# Reading the interface between a minibinder and a PemK/MazF toxin

The starting design is a helical minibinder of 63 residues with no reliably modelled position on its target, a type II toxin-antitoxin system PemK/MazF family toxin from Chloroflexota. All structures and outcomes here are computed, not measured in an assay.

Target: MDIRQGDVFWITPNETNGIESDHIHPHVVIQVNAQNKVTVCALTTNLKRAKDPGNVLLDENEAGLPKQSVIVASQVSIVDATQLGEFIGTLKEQRIQQVLAGIRFLQTMTQHHE

Starting binder: MEFTKEDAEELKELIKILKELAKKKDPFAAEHALNYIIRKAKSPEELKELLEIKRELREEISQ

Predicted starting complex, target first:
Amino acid sequence: MDIRQGDVFWITPNETNGIESDHIHPHVVIQVNAQNKVTVCALTTNLKRAKDPGNVLLDENEAGLPKQSVIVASQVSIVDATQLGEFIGTLKEQRIQQVLAGIRFLQTMTQHHE
Amino acid sequence: MEFTKEDAEELKELIKILKELAKKKDPFAAEHALNYIIRKAKSPEELKELLEIKRELREEISQ
Repeated sequence: MDIRQGDVFWITPNETNGIESDHIHPHVVIQVNAQNKVTVCALTTNLKRAKDPGNVLLDENEAGLPKQSVIVASQVSIVDATQLGEFIGTLKEQRIQQVLAGIRFLQTMTQHHE
Repeated sequence: MEFTKEDAEELKELIKILKELAKKKDPFAAEHALNYIIRKAKSPEELKELLEIKRELREEISQ
């Protein structure tokens, strides 16, 4: 297993729907878990999402991404490692820490608003 | 509906979250909270105070 925190992968949607590449999105690995499970956080090219709490705006070409992207702190999920598609690149450590902190902030904010 | 009483209450809640994160000694998460609060601040007095807090927080993070 050569998956590390901060790695960015394409994740292919469920093909049984007949909807293909138009719905794939890059995801960054937040945590590698037991039994081939990986916690990931989705990215979007909708740069207006950078204003949402906890989100992180990446630079152009950062981590090998083809378009400038925002890491969406509210879109964390657990996937099987076999669902990870093509490797894109890896975030620098400082960026990884910024992403994790954004997720922690959003979780704290959500607890106070429920 | 910009700068309303509802905005002021939201800002108070965000400041409570910032203080909680600082108490937990999570300066990176506190910086996320502070930056979000700064984007929402609408009065010169609020902004000036928040920028000073941001400066102090960045000092703690770099230690």

Each mutant is compared with the parent, the best design so far. Substitutions always belong to the binder.

## 1. A29L and H32D

Q: Would this mutant be preferred over the parent for engaging the target?

A: No, the parent is predicted to bind better. Helix 2 gains bulk and a negative charge, but neither design docks convincingly, so contacts cannot explain the difference.

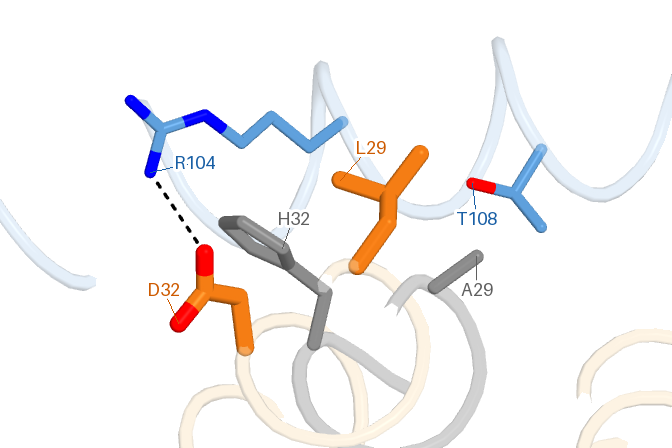
A29L and H32D near target Arg104 and Thr108, with the old binder laid onto the new pose, old side chains gray, new ones orange and target residues blue. Here and below, any dashes link polar atoms that lie close in one sampled model; some don't hold up in repeat predictions, and the text doesn't count them.

## 2. E46L and I61L

Q: How do these substitutions affect the favourability of binding?

A: It is predicted to rise, and both are kept. The binder now settles into a pose, yet neither helix 3 leucine steadily touches the target. Leucine suits helices, so the benefit may come through the fold.

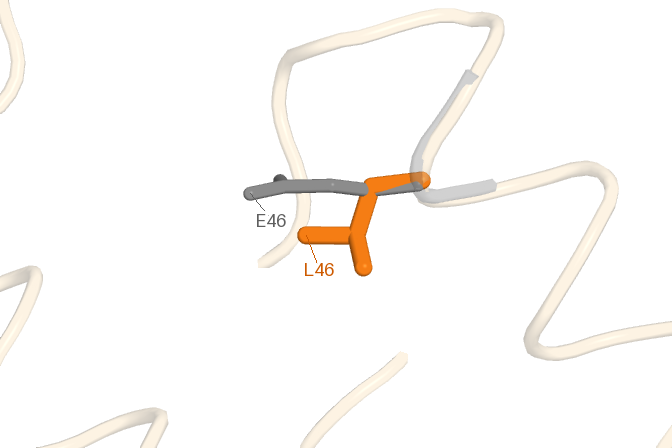
E46L, with no target residue close enough to draw.

## 3. E13S, L14M and R39E

Q: What do these substitutions do to binding?

A: They are predicted to impair it, and the pose becomes uncertain. In the parent, Glu13 grazes target His112, Leu14 packs against Met109, and Arg39 lies against Lys51, hydrogen-bonding to its backbone. Glutamate cannot donate that bond, though any of the three could be responsible.

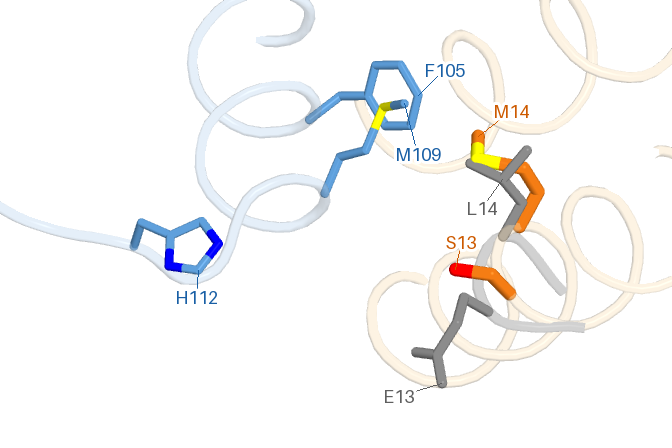
L14M and E13S with target Phe105, Met109 and His112.

## 4. L21F and E60V

Q: Are these substitutions positive, negative or null for affinity?

A: Strongly positive, by prediction, and both are kept. In helix 1, Leu21 touches only target Thr108, whereas Phe21 also reaches Phe105. Binder Phe28 gains contacts with Gln94 and Gln98, and binder Tyr36 with Met109. Position 60 makes no lasting contact, so aromatic packing is the likelier cause, though it is not tested alone.

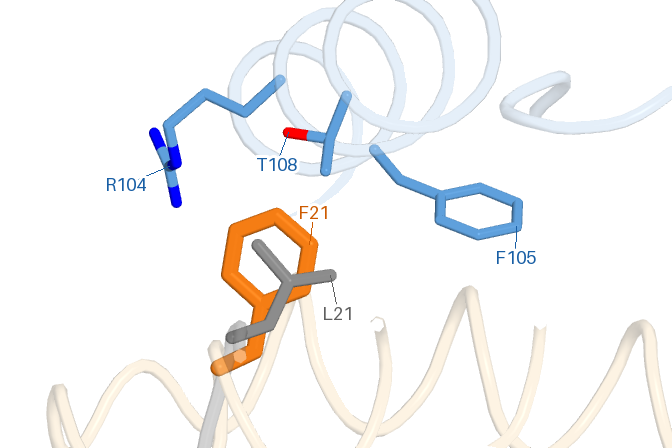
L21F with target Arg104, Phe105 and Thr108.

## 5. D7E, R39L and E59K

Q: After these substitutions, how well does the binder bind?

A: Better than before, the prediction suggests, and all three carry forward. Leu39 rests against target Lys51 as arginine does, perhaps suiting its hydrocarbon stem without charge repulsion. Positions 7 and 59 stay off the interface but may contribute indirectly.

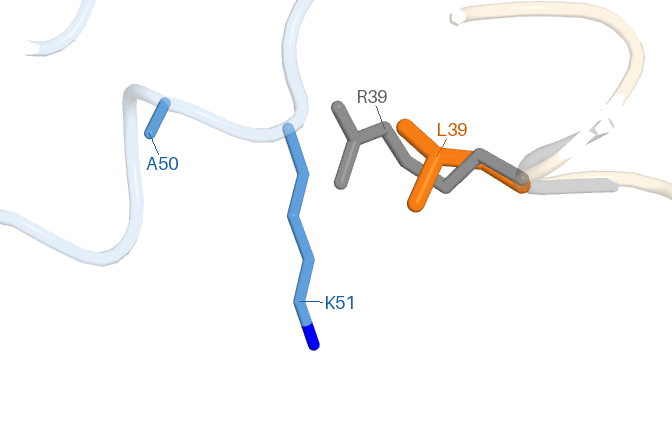
R39L with target Ala50 and Lys51.

## 6. E31D, L50A and L51E

Q: Would this mutant engage the target better than the parent?

A: No, the parent is predicted to bind better. None of these positions holds a target contact before or after. Losing two helix 3 leucines may weaken the binder's own packing.

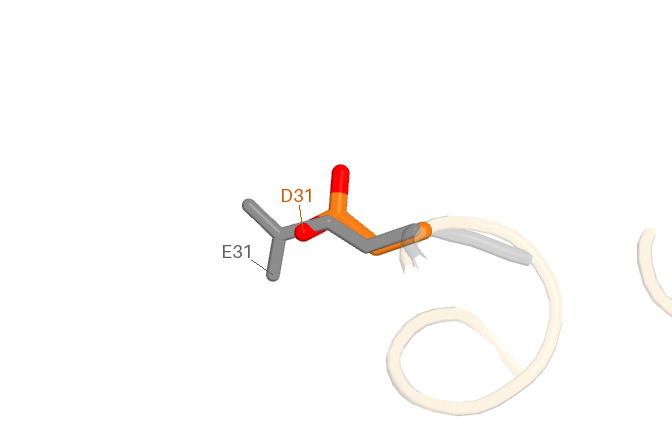
E31D, with no target residue in drawing range.

## 7. A29K and L39Y

Q: How does the favourability of binding respond?

A: It is predicted to fall sharply, and no reliable pose remains. The parent's Ala29 brushes target Ala101, Arg104 and Phe105, where lysine could bring crowding and repulsion. Tyrosine may also fit against target Lys51 less well than leucine.

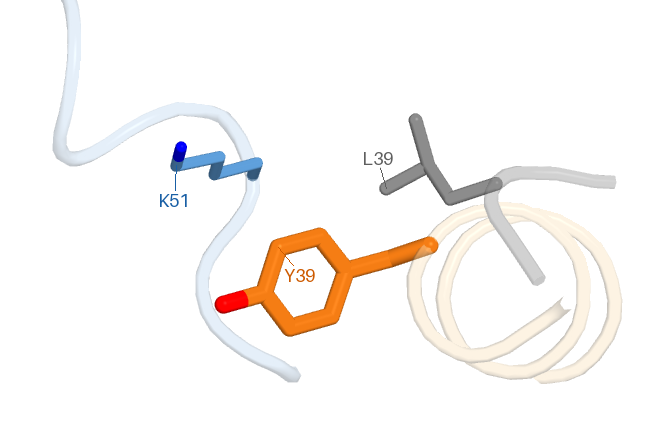
L39Y with target Lys51.

## 8. E13L and L39M

Q: What does this pair do to binding?

A: It leaves predicted binding about unchanged, so the parent stays. Leu13 gives up glutamate's hydrogen bond to target His112 but still packs there, and Met39 preserves the Lys51 contact. That hydrogen bond appears dispensable.

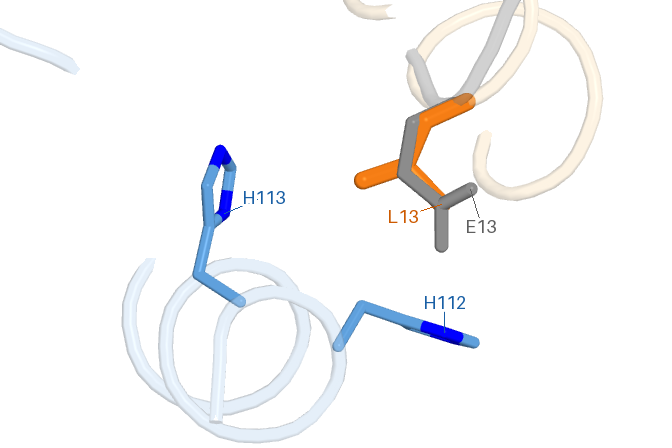
E13L with target His112 and His113.

## 9. L14D and Y36H

Q: Is this pair positive, negative or null for affinity?

A: Most likely null, by prediction, and neither is kept. His36 retains tyrosine's contacts with target Pro53, Phe105 and Met109, suggesting that another flat ring can serve. Asp14 loses leucine's packing against Phe105 and Met109, and the contacts do not explain why this costs so little.

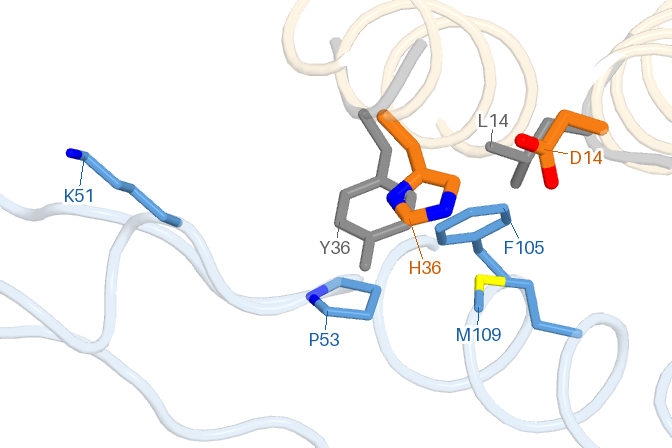
Y36H and L14D with target Lys51, Pro53, Phe105 and Met109.

## 10. E13Y, L14I and D26T

Q: How well does the binder bind after these substitutions?

A: Far less well, by prediction, with no dependable pose. The parent's Glu13 bonds to target His112, Leu14 meets Phe105 and Met109, and Asp26, in a loop, forms a salt bridge with Arg104. Positions 13 and 14 tolerate other changes, which casts suspicion on the lost charge at 26.

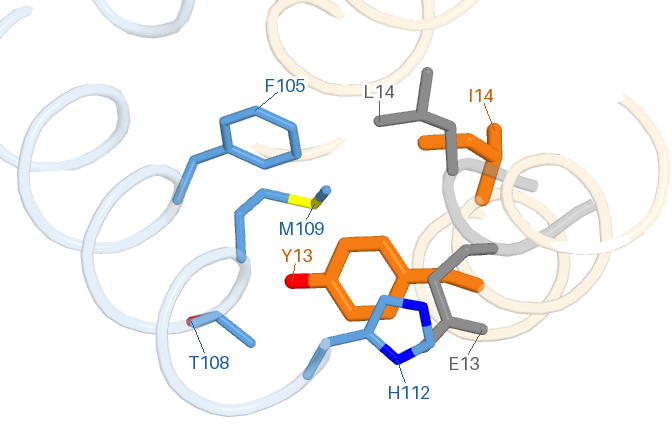
E13Y and L14I with target Phe105, Thr108, Met109 and His112.

## 11. D26G and F28I

Q: Would this mutant be preferred over the parent?

A: No, the parent is predicted to bind far better, and the mutant finds no clear pose. Glycine cannot pair with target Arg104, and isoleucine lacks the broad ring that Phe28 lays across Gln94, Gln97 and Gln98. Either loss could matter.

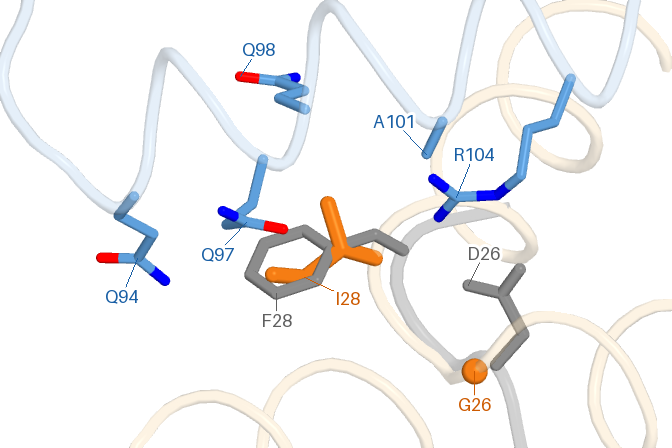
F28I and D26G, laid onto the parent's pose, with target Gln94, Gln97, Gln98 and Arg104.

## 12. M1Q, A30V and E31D

Q: How is the favourability of binding affected?

A: It is predicted to rise, and all three are kept. None steadily contacts the target, but binder Phe21 now also packs against Arg104, perhaps through a small shift in the helices. E31D also appears in mutant 6, so it does not guarantee a gain.

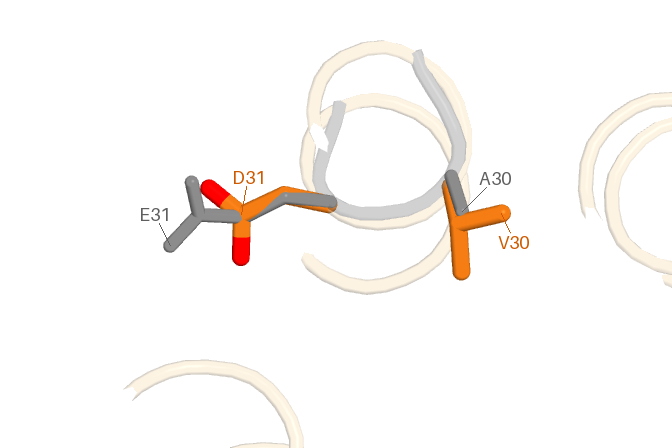
E31D and A30V, with no target residue near enough to draw.

## 13. E13R, E20T and Y36E

Q: What is the effect of these substitutions on binding?

A: They are predicted to impair it severely. Both glutamate hydrogen bonds to target His112 vanish, with Arg13 bonding to the Met109 backbone instead. Glu36 keeps Pro53 and Phe105 but loses Met109, placing a charge on a nonpolar patch. Binder Lys16 and Ile17 also leave His112, and Leu39 leaves Lys51, suggesting widespread loosening.

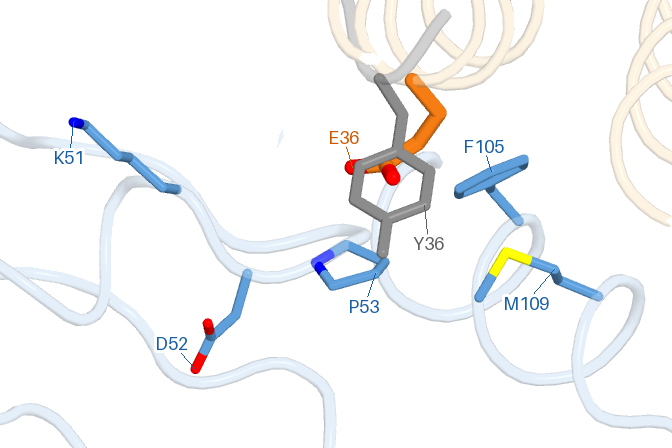
Y36E with target Pro53, Phe105 and Met109.

## 14. K16N, D26E and F28N

Q: How do these substitutions rate for affinity?

A: Negative, by prediction. Asn16 loses lysine's contact with target His112, and Asn28 touches only Gln98 of the three glutamines. Glu26 preserves the Arg104 salt bridge, so reduced packing is the likelier cost.

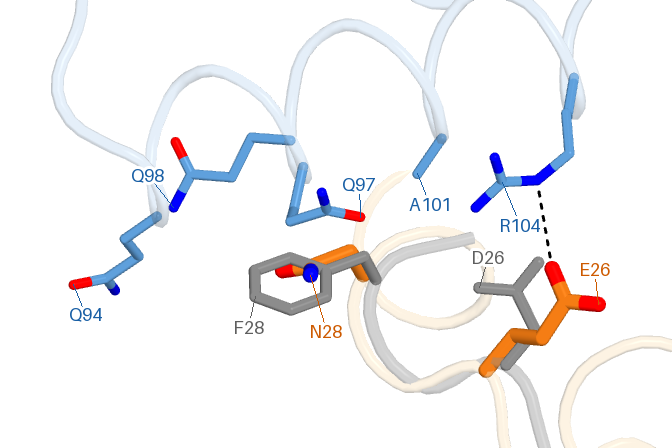
F28N and D26E with target Gln94, Gln97, Gln98 and Arg104.

## 15. F3M and K54E

Q: After this pair, how well does the binder bind?

A: Probably less well, according to the model. Neither position has a stable target contact, yet binder Leu61 loses its backbone hydrogen bond to Gln94. Altered internal packing or charge may displace helix 3.

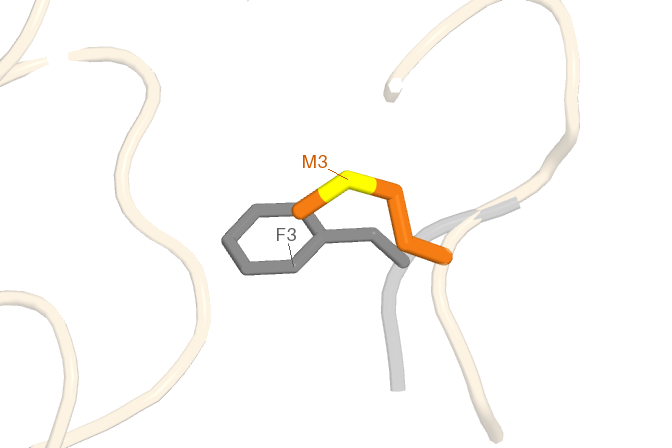
F3M, with no target residue close enough to show.

## 16. E13D, E20V and A29S

Q: Would this mutant be favoured for engaging the target?

A: No, the parent is predicted to bind better. The shorter Asp13 touches target His112 without a hydrogen bond, and Val20 loses its bond there too. Where alanine skims Ala101, Ser29 hydrogen-bonds to Arg104, apparently without compensating.

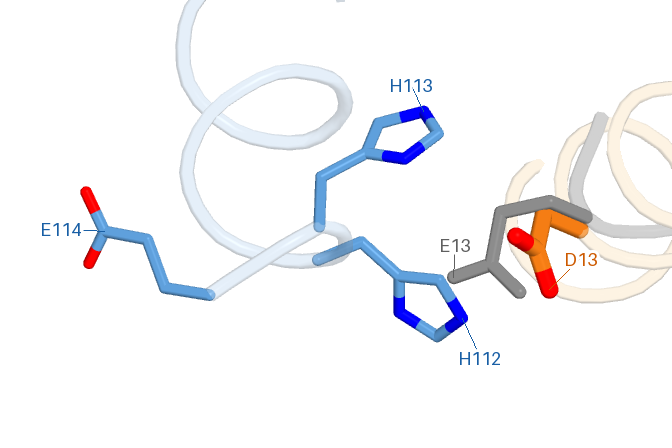
E13D with target His112, His113 and Glu114.

## 17. H32L and Y36V

Q: What happens to the favourability of binding?

A: It is predicted to drop steeply, and the pose is no longer trustworthy. The parent's His32 packs against target Gly54, Ala101, Gly102 and Phe105 and hydrogen-bonds to the backbone of Gln98 and Gly102. Leucine cannot make those bonds, while valine probably cannot span Tyr36's patch of Pro53, Phe105 and Met109.

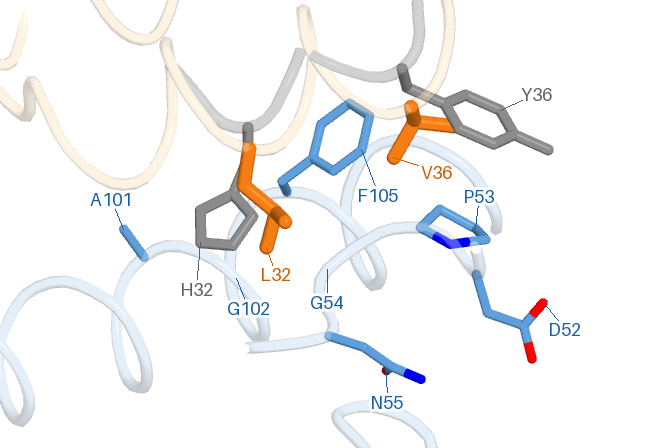
H32L and Y36V, laid onto the parent's pose, with target Pro53, Gly54, Ala101, Gly102 and Phe105.

## What this target wants

The best design is mutant 12, which has a confidently modelled interface and is predicted to bind far better than the start.

Final binder: QEFTKEEAEELKELIKILKEFAKKKDPFAVDHALNYIILKAKSPELLKELLEIKRELRKVLSQ

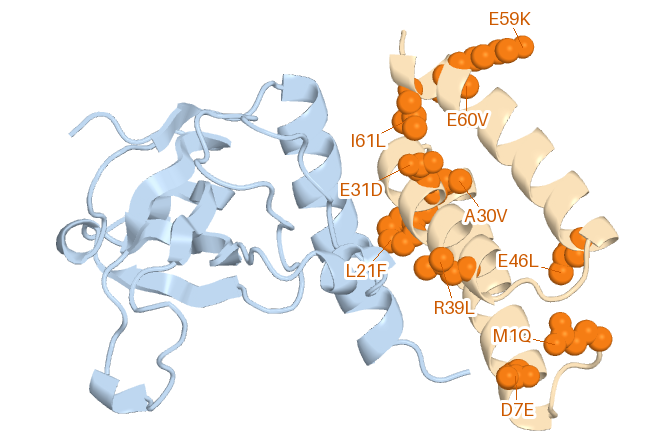
The final complex, with the target pale blue, the binder pale orange and side chains that differ from the start as orange spheres.

The predictions favor covering target Phe105 and its neighbours Thr108 and Met109 with nonpolar and aromatic side chains. Binder Leu14, Ile17, Phe21, Ala33 and Tyr36 do this, although position 14 seems forgiving and histidine can serve at 36. Beside them, His32 combines ring packing with hydrogen bonds to the target backbone.

Around this centre, the predictions favor an acid at binder position 26 for Arg104, phenylalanine at 28 for the glutamines, alanine at 29, and leucine or methionine at 39 for Lys51. Binder Glu13, Lys16 and Glu20 surround His112, and both mutants that lose the two hydrogen bonds there fare worse.

The predictions argue against enlarging residue 29, neutralising 26, removing the rings at 28, 32 or 36, and stripping nonpolar residues from helix 3. Because the substitutions come in groups, these preferences remain inferences.